# A helical minibinder against a Rho-binding antiterminator

Our target is a Rho-binding antiterminator from Flammeovirgaceae, possibly a single domain of the full protein.

Its sequence is: MDKIYQPINCSLYDYLEAAITKNETVQLLISVQEEKEQEIISKFKDLFTKKGEEFLVLENGSTIRLDQILFLNGINFKAQNYCSF

We start from this 92-residue minibinder: SKKEAIKRMKELIKLLKKYSPSDPKVRAILIEVAEILRYIRDHFSEEADIYYQRLKHFLKKLKKSKDLFLMIMAVRFARRAAKDVIEDLEEQ

Backbone model:
């Protein structure tokens, strides 16, 4: 992923935290490469941040950067304003 | 200083492990974590702003709700944020 990281909105982040805490299976649609999309159905292990970029760890140990997420369970969250000031 | 902020953050992580999320002391601990994140953002790493903003968001929700589940999520986030920030700072 070579684009500048764009933080996801806080509501989406809260959903990911809740899914980890509740050990829920979530359907994701993610952007993988220029205009390509991938559906993932997984439980989530963890979140982490490295040098200002945020990552989701899937049950199988693979990671995705949070701004790759297009939809969570079919719901589109706007990523332009990650938390209200 | 950077060294003092890291030391205090490590102490706060220990406190978050010591107390139950239902303990009334935990909100004060989360607030102090947020203050240190703001300090780190302002002086050492603008990248810490994302940790600060997300913790601030949790704290705003916790003012409106005494939901234990929300407190559990906030504590989990704060421990992760503190650990990740310390690691980022120590790599410099």
């Amino acid at each position: 992923m070579d684009k500048i990281y764009q933080p996801i909105n806080c509501s989406l982040y809260d959903y990911l935290e809740a899914a980890i805490t509740k050990n829920e299976t979530v359907q994701l649609l993610i952007s993988v490469q220029e205009e390509k999309e991938q559906e993932i159905i997984s439980k989530f292990k963890d979140l982490f941040t490295k040098k200002g970029e945020e990552f989701l760890v899937l049950e199988n140990g693979s990671t995705i950067r949070l701004d790759q997420i297009l939809f969570l369970n079919g719901i589109n969250f706007k990523a332009q304003n990650y938390c209200s000031f | 200083s950077k060294k003092e902020a890291i030391k205090r953050m490590k102490e706060l992580i220990k406190l978050l492990k010591k107390y139950s999320p239902s303990d009334p002391k935990v909100r004060a601990i989360l607030i102090e974590v947020a203050e240190i994140l703001r300090y780190i953002r302002d002086h050492f790493s603008e990248e810490a702003d994302i940790y600060y903003q997300r913790l601030k968001h949790f704290l705003k929700k916790l003012k409106k709700s005494k939901d234990l589940f929300l407190m559990i999520m906030a504590v989990r986030f704060a421990r992760r944020a503190a650990k990740d920030v310390i690691e980022d700072l120590e790599e410099q």

The site on the target centres on a helix carrying Cys10, Tyr13, Asp14, Glu17, Ala18 and Thr21. Beside it lie a strand from Asp46 to Lys50, a loop at Lys51 and Gly52 leading to Glu54, and the chain's two ends, around Pro7 and Tyr82. The binder meets this surface with its helices 3 and 4.

Nobody has measured binding here: every structure and outcome I describe is computed. We take one variant at a time and compare it with the best design so far.

## Around the rim of the site

Here's what Ile50Val does to this binder: it leaves predicted affinity about the same. The binder's Ile50, on helix 3, rests against the target's Pro7 and Glu54. Valine keeps both and also touches the target's Gly52, which the binder's Glu47 lets go. A slightly smaller branched side chain seems to do the same job. We keep isoleucine.

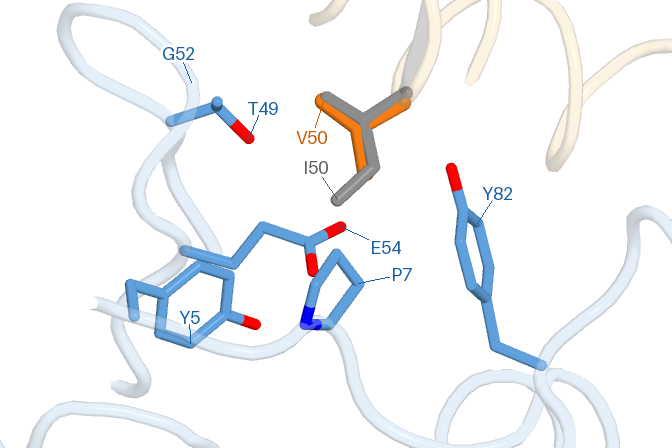
Ile50Val near the target's Pro7, Gly52 and Glu54, with the old side chain gray, the new one orange and target residues blue, as in all the close-ups. These views use one predicted model apiece and draw its polar contacts as dashes; the text goes by what most predictions agree on, which may be fewer bonds.

For Phe69Leu, on helix 4, our calculations indicate a roughly neutral effect on complex formation. The phenylalanine ring lies across the target's Ala18, Thr21 and Lys22, while leucine reaches only Thr21. The extra coverage apparently counts for little, though nothing is gained by dropping it, and Phe69 stays.

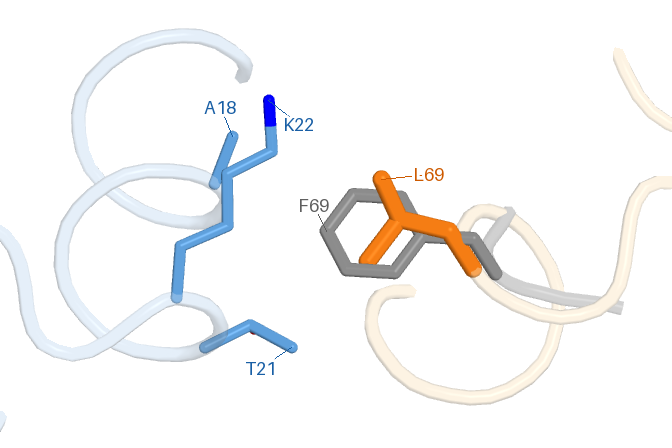
Phe69Leu beside the target's Ala18, Thr21 and Lys22.

The modelled grip of the Lys61Ala variant neither tightens nor loosens appreciably. Lys61, on helix 3, forms a salt bridge with the target's Asp14, and alanine has no lasting contact. Exposed salt bridges often contribute little because water competes for both charges, which may be the case here. We leave the lysine in.

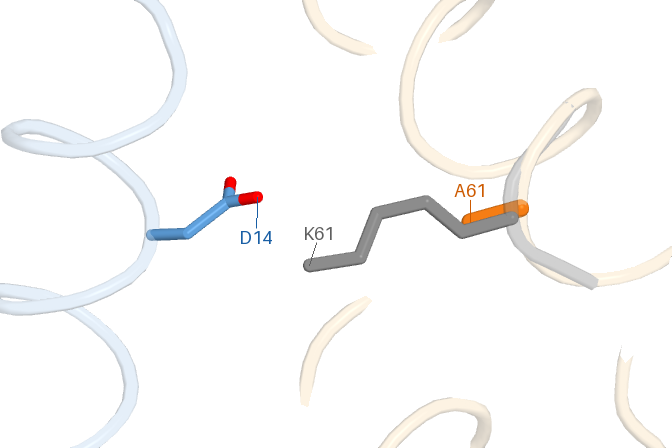
Lys61Ala opposite the target's Asp14.

## The arginines beside the target's Tyr13

What Arg54Lys does, basically, is sharply reduce predicted binding. Arg54, on helix 3, donates a hydrogen bond to the backbone of the target's Ile8, leans on its Tyr13 and Glu54, and forms a salt bridge with that glutamate. With lysine, no reliable placement of the binder emerges. The charge is the same, so I infer that arginine's reach and its flat guanidinium group, with several hydrogen-bond donors, matter. We keep Arg54.

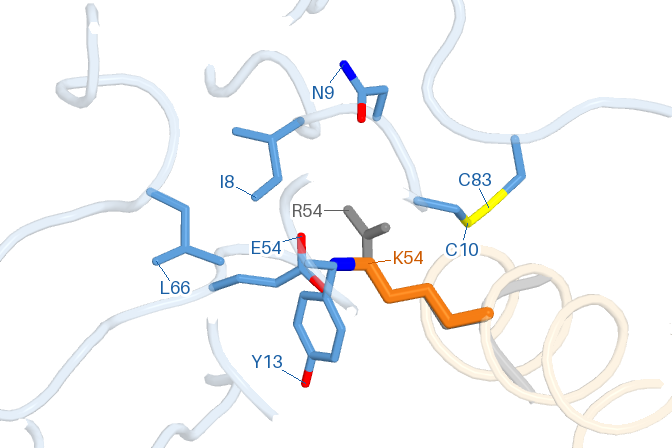
Arg54Lys, laid onto the earlier design's pose, near the target's Ile8, Tyr13 and Glu54.

Now take Arg80Phe, on helix 4. Predicted binding is greatly diminished by it. Arg80 pairs with the target's Glu17 and Asp46, hydrogen-bonds to its Tyr13 and the backbone of Leu47, and lies against Leu47 and Phe48. The variant has no trustworthy bound arrangement to inspect. A phenyl ring might suit the hydrophobic neighbours, but it cannot satisfy the polar ones, a plausible reason for the loss. Arg80 stays.

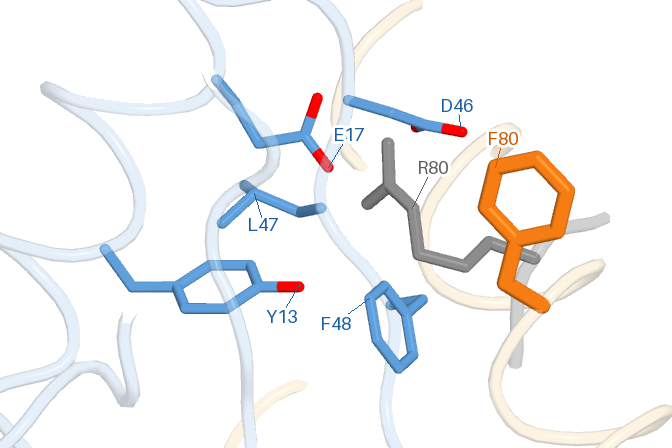
Arg80Phe among the target's Tyr13, Glu17, Asp46, Leu47 and Phe48.

Here's what Arg54Phe does: it lowers predicted affinity a great deal, and the binder's placement becomes uncertain. A ring is flat, like the tip of arginine, but it offers neither a donor for the target's Ile8 backbone nor a charge for its Glu54. Flatness alone does not seem enough, and we set the variant aside.

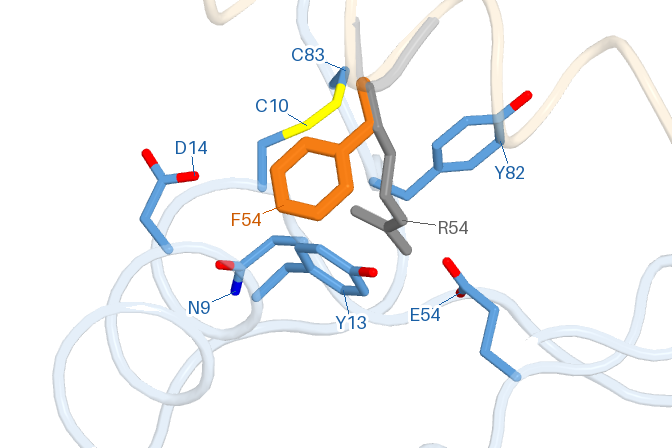
Arg54Phe, superposed on the earlier design's pose, near the target's Cys10, Tyr13 and Glu54.

## Helix 3 along the target's helix and tail

Our calculations indicate that Phe58Lys strongly favors complex formation. The binder's Phe58 sits against the target's Asp14, a nonpolar ring beside a charged carboxylate. Lysine instead forms salt bridges with both Asp14 and Glu17, which lie about a turn apart on the target's helix.

The neighbours adjust too. The binder's His57 gains a hydrogen bond to the target's Ser11, Arg76 comes off Thr21, and Arg80 gives up its Glu17 salt bridge and its side-on contact with Leu47. The likeliest source of the gain is that an acidic patch now faces a complementary charge. This becomes the best design so far, and we carry Lys58 forward.

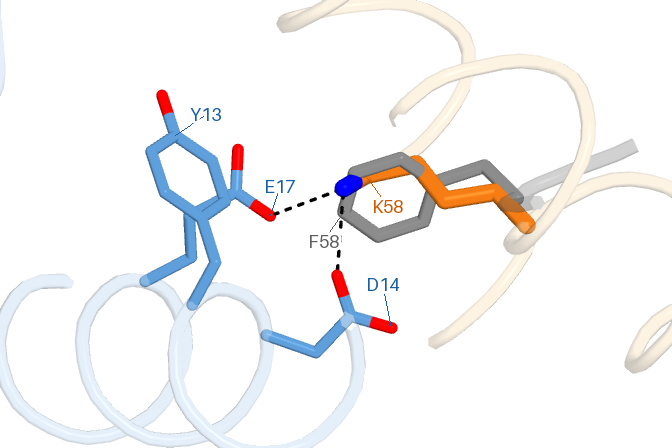
Phe58Lys facing the target's Tyr13, Asp14 and Glu17.

With His57Leu, the computed grip on the target loosens greatly. The binder's His57 touches the target's Cys10 and hydrogen-bonds to Ser11 and Asp14. Leucine keeps Cys10 and reaches Phe85, but can make neither hydrogen bond. Contacts also shuffle elsewhere: the binder's Arg54 loses Cys10, for instance, and Gln53 trades Tyr82 for Phe85. I read this as another sign that the surface around Asp14 prefers polar partners. We keep histidine.

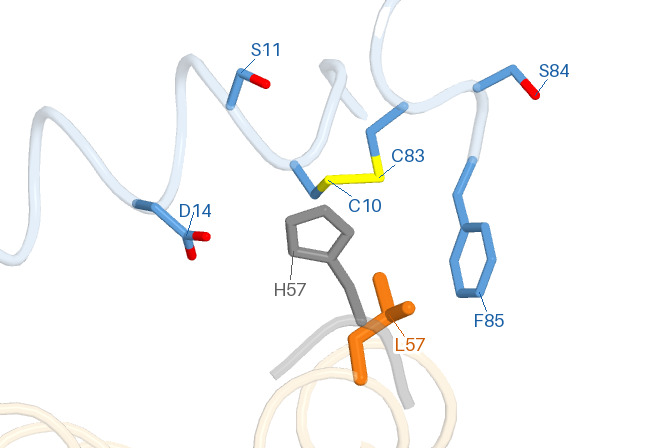
His57Leu near the target's Cys10, Ser11, Asp14 and Phe85.

What Arg54Tyr does is cut predicted binding severely. In the current design, the arginine nestles against the target's Ile8, Cys10 and Tyr13 while keeping its backbone hydrogen bond and salt bridge. Tyrosine yields no dependable docked structure. Its hydroxyl can donate a hydrogen bond, but presumably cannot stand in for a charged group that serves several partners. Arginine remains.

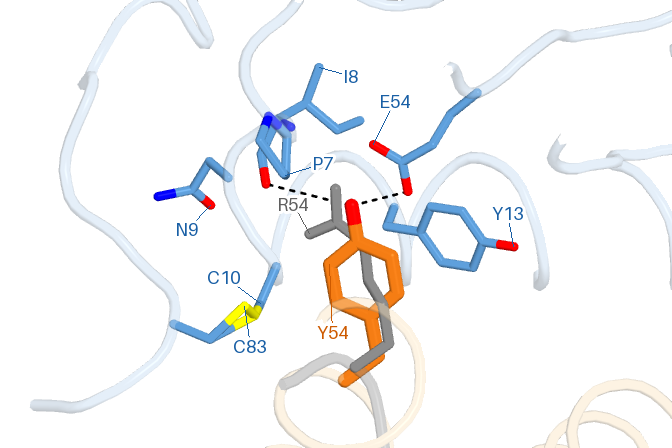
Arg54Tyr near the target's Ile8, Cys10, Tyr13 and Glu54.

Here we examine Lys56Ile. Modelled binding is diminished by it, plainly but not drastically. The binder's Lys56 touches the target's terminal residue, Phe85. Isoleucine has no persistent contact, although the binder's His57 picks up Cys83. Perhaps the long, flexible lysine reaches the tail where a short branched chain cannot, though so small a contact hardly settles the cause. Lys56 stays.

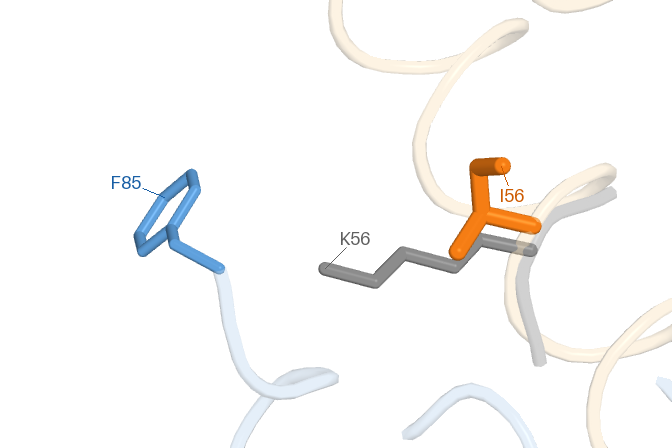
Lys56Ile beside the target's Phe85.

Here's what Arg54Met does to the binder: it lowers expected affinity steeply, leaving no convincing bound position. Methionine resembles arginine's long, flexible stalk, but lacks the head that engages the target's Ile8 backbone and Glu54. Filling the space appears insufficient, so we do not adopt it.

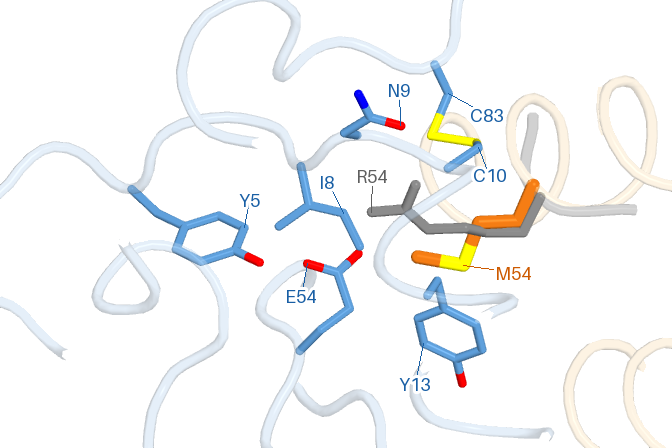
Arg54Met near the target's Ile8, Cys10, Tyr13 and Glu54.

## The target's Lys51 loop and Thr21 patch

Our calculations put Glu47Tyr at about neutral for complex formation. The binder's Glu47, on helix 3, rests against the target's Lys51 without forming a salt bridge, and tyrosine does likewise. Elsewhere, the binder's Gln53 loses touch with Tyr82. This looks like a simple surface contact that either side chain can supply. We retain glutamate.

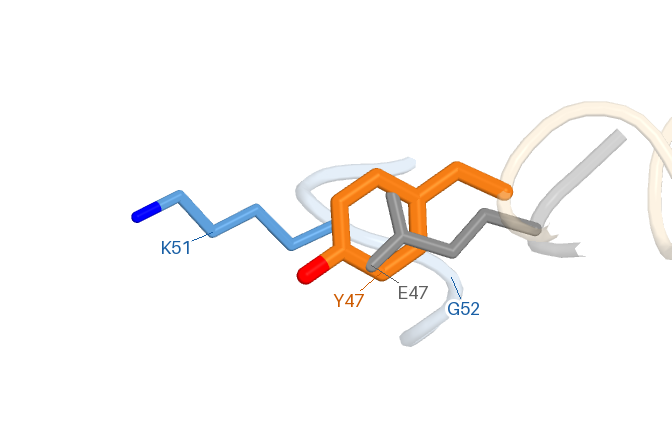
Glu47Tyr next to the target's Lys51 and Gly52.

The predicted grip of the Phe69Lys variant is neither noticeably tighter nor looser. Lysine gives up the ring's contacts with the target's Ala18, Thr21 and Lys22 and settles on no replacement, while the binder's His57 adds a touch on Ser11. As with leucine, this patch seems to bear little of the load. We stay with phenylalanine.

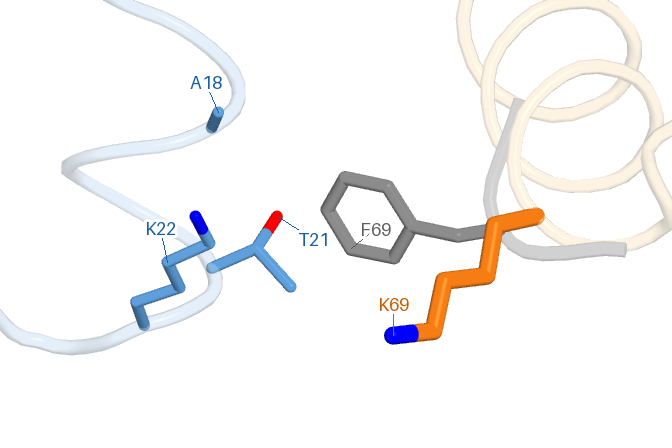
Phe69Lys opposite the target's Ala18, Thr21 and Lys22.

What Phe69Tyr does, basically, is leave computed binding as it was. Tyrosine only grazes the target's Ala18 and Thr21, and the contact with Lys22 goes. Aliphatic, charged and aromatic replacements have now fared alike, suggesting a permissive position. Again, we carry nothing forward.

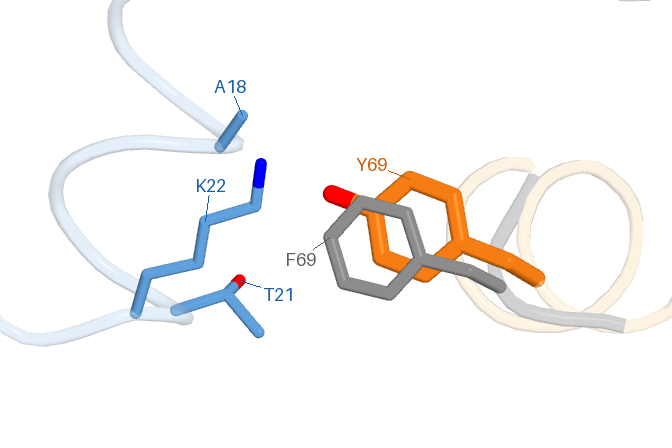
Phe69Tyr alongside the target's Ala18, Thr21 and Lys22.

## Helix 3 across the target's strands and loops

Now consider Arg54Lys in the design that carries Lys58. Predicted binding is greatly diminished by it. This time we have a structure to examine, and lysine keeps the hydrogen bond to the target's Ile8 backbone, the salt bridge with Glu54, and the contacts with Cys10 and Tyr13. It loses only the packing against Ile8, while the binder's Ile50 and His57 gain touches on Gly52 and Ser11. These contacts do not explain so large a drop. Arginine's geometry may matter in ways that naming its partners misses, and we keep it.

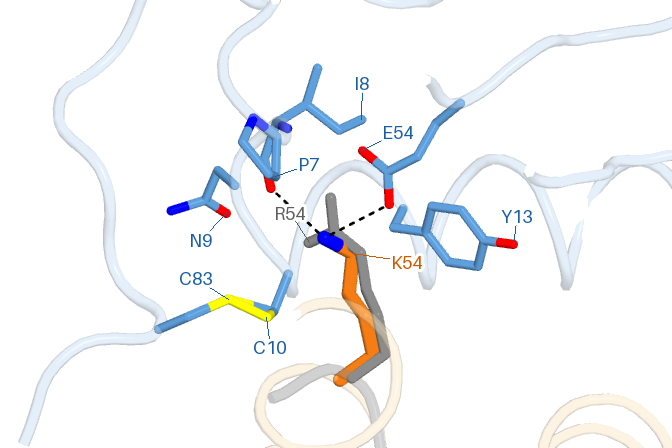
Arg54Lys among the target's Ile8, Cys10, Tyr13 and Glu54.

Here's what Tyr51Gln does to this binder: it raises predicted affinity, by a clear though not large margin. Both side chains rest on the target's Thr49, so the visible differences lie elsewhere. The binder's Asp84 now touches Thr49 and hydrogen-bonds to its backbone, and Arg80 meets Phe48. In exchange, His57 loses its hydrogen bond to the target's Ser11, and Arg80 its bond to the Leu47 backbone.

One interpretation is that the slimmer glutamine lets helix 4 settle against the target's strand. Similar contacts appeared with His57Leu, however, so they do not guarantee a gain. This is now the best design so far, with both Gln51 and Lys58.

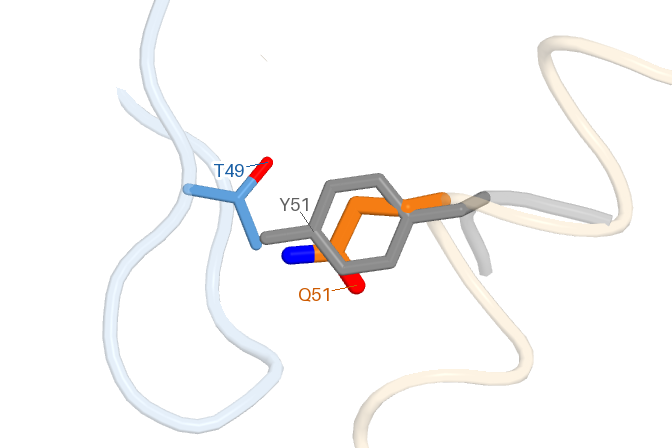
Tyr51Gln against the target's Thr49.

Our calculations indicate that Ile50His strongly disfavors complex formation. Isoleucine here fits against the target's Pro7, Gly52 and Glu54. Histidine keeps the first two, loses Glu54, and adds Tyr5 and a hydrogen bond to the Gly52 backbone. The binder's Phe77 also reaches Glu17. New contacts, you see, need not mean a better design. Since valine was tolerated, this spot probably prefers a compact hydrophobic group to a polar ring. We keep Ile50.

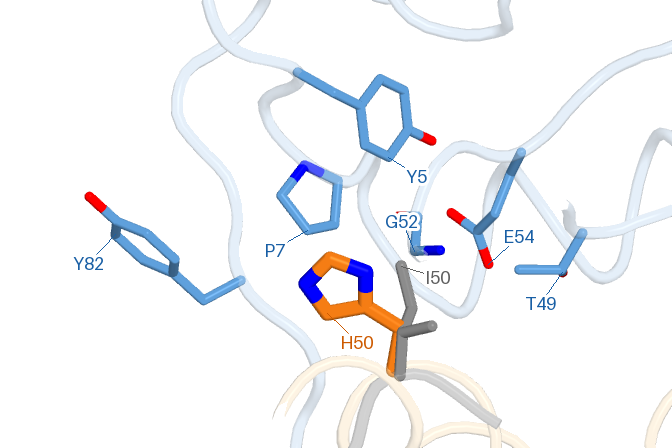
Ile50His near the target's Tyr5, Pro7, Gly52 and Glu54.

The modelled grip of the Arg54Ile variant loosens drastically, and its position on the target is unresolved. Isoleucine is short, branched and uncharged, unable to reproduce arginine's bonds to the target's Ile8 backbone and Glu54. Like the other replacements, it lacks the guanidinium group this site seems to need. Arg54 stays.

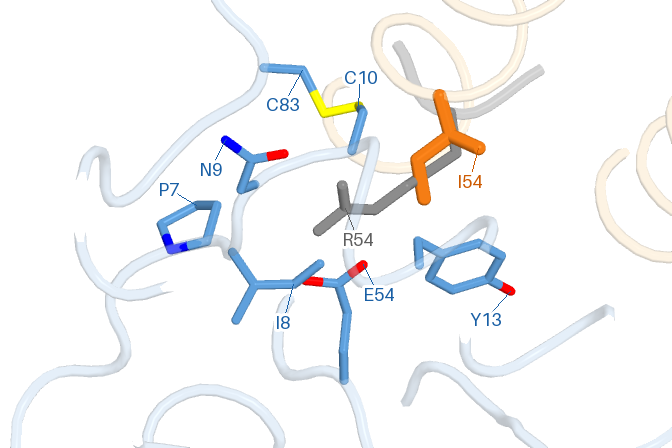
Arg54Ile near the target's Ile8, Cys10, Tyr13 and Glu54.

What Asp49Glu does is leave predicted binding essentially where it was. The binder's Asp49 hydrogen-bonds to the target's Tyr82, whereas glutamate, one carbon longer, holds no stable contact. That bond appears dispensable, but losing it brings no benefit, so we keep aspartate.

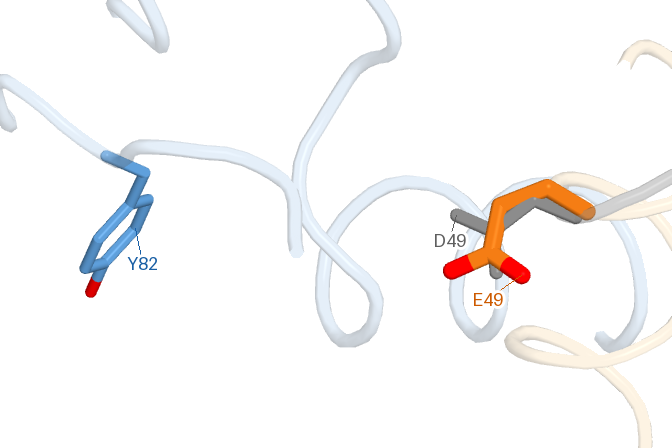
Asp49Glu beside the target's Tyr82.

## What this target wants from a binder

The best design overall carries Phe58Lys and Tyr51Gln. It is predicted to bind far better than the starting design, with a confidently modelled interface.

Its sequence is: SKKEAIKRMKELIKLLKKYSPSDPKVRAILIEVAEILRYIRDHFSEEADIQYQRLKHKLKKLKKSKDLFLMIMAVRFARRAAKDVIEDLEEQ

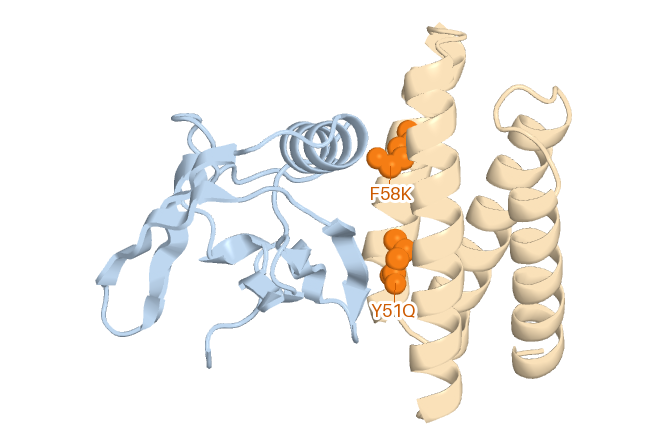
The whole final complex, with the target pale blue, the binder pale orange and the side chains that differ from the start as orange spheres.

The predictions favor a largely polar interface anchored by arginine at binder position 54, linking the target's Ile8 backbone and Glu54. No replacement tried comes close, even lysine. They also favor arginine over phenylalanine at binder position 80, beside the target's Asp46 and Phe48.

Facing the target's Asp14 and Glu17, they favor lysine at 58, with the hydrogen-bonding histidine at 57 alongside. Against the target's Pro7 they favor isoleucine or valine at 50, and beside its Thr49, glutamine over tyrosine at 51. Lysine at 56 fares better than isoleucine, for less certain reasons.

Binder positions 47, 49, 61 and 69 tolerate the changes tried, without gaining from them. What the predictions tell us to avoid is replacing Arg54, putting a polar ring at 50, or presenting nonpolar side chains to the target's acidic surface at 57, 58 and 80.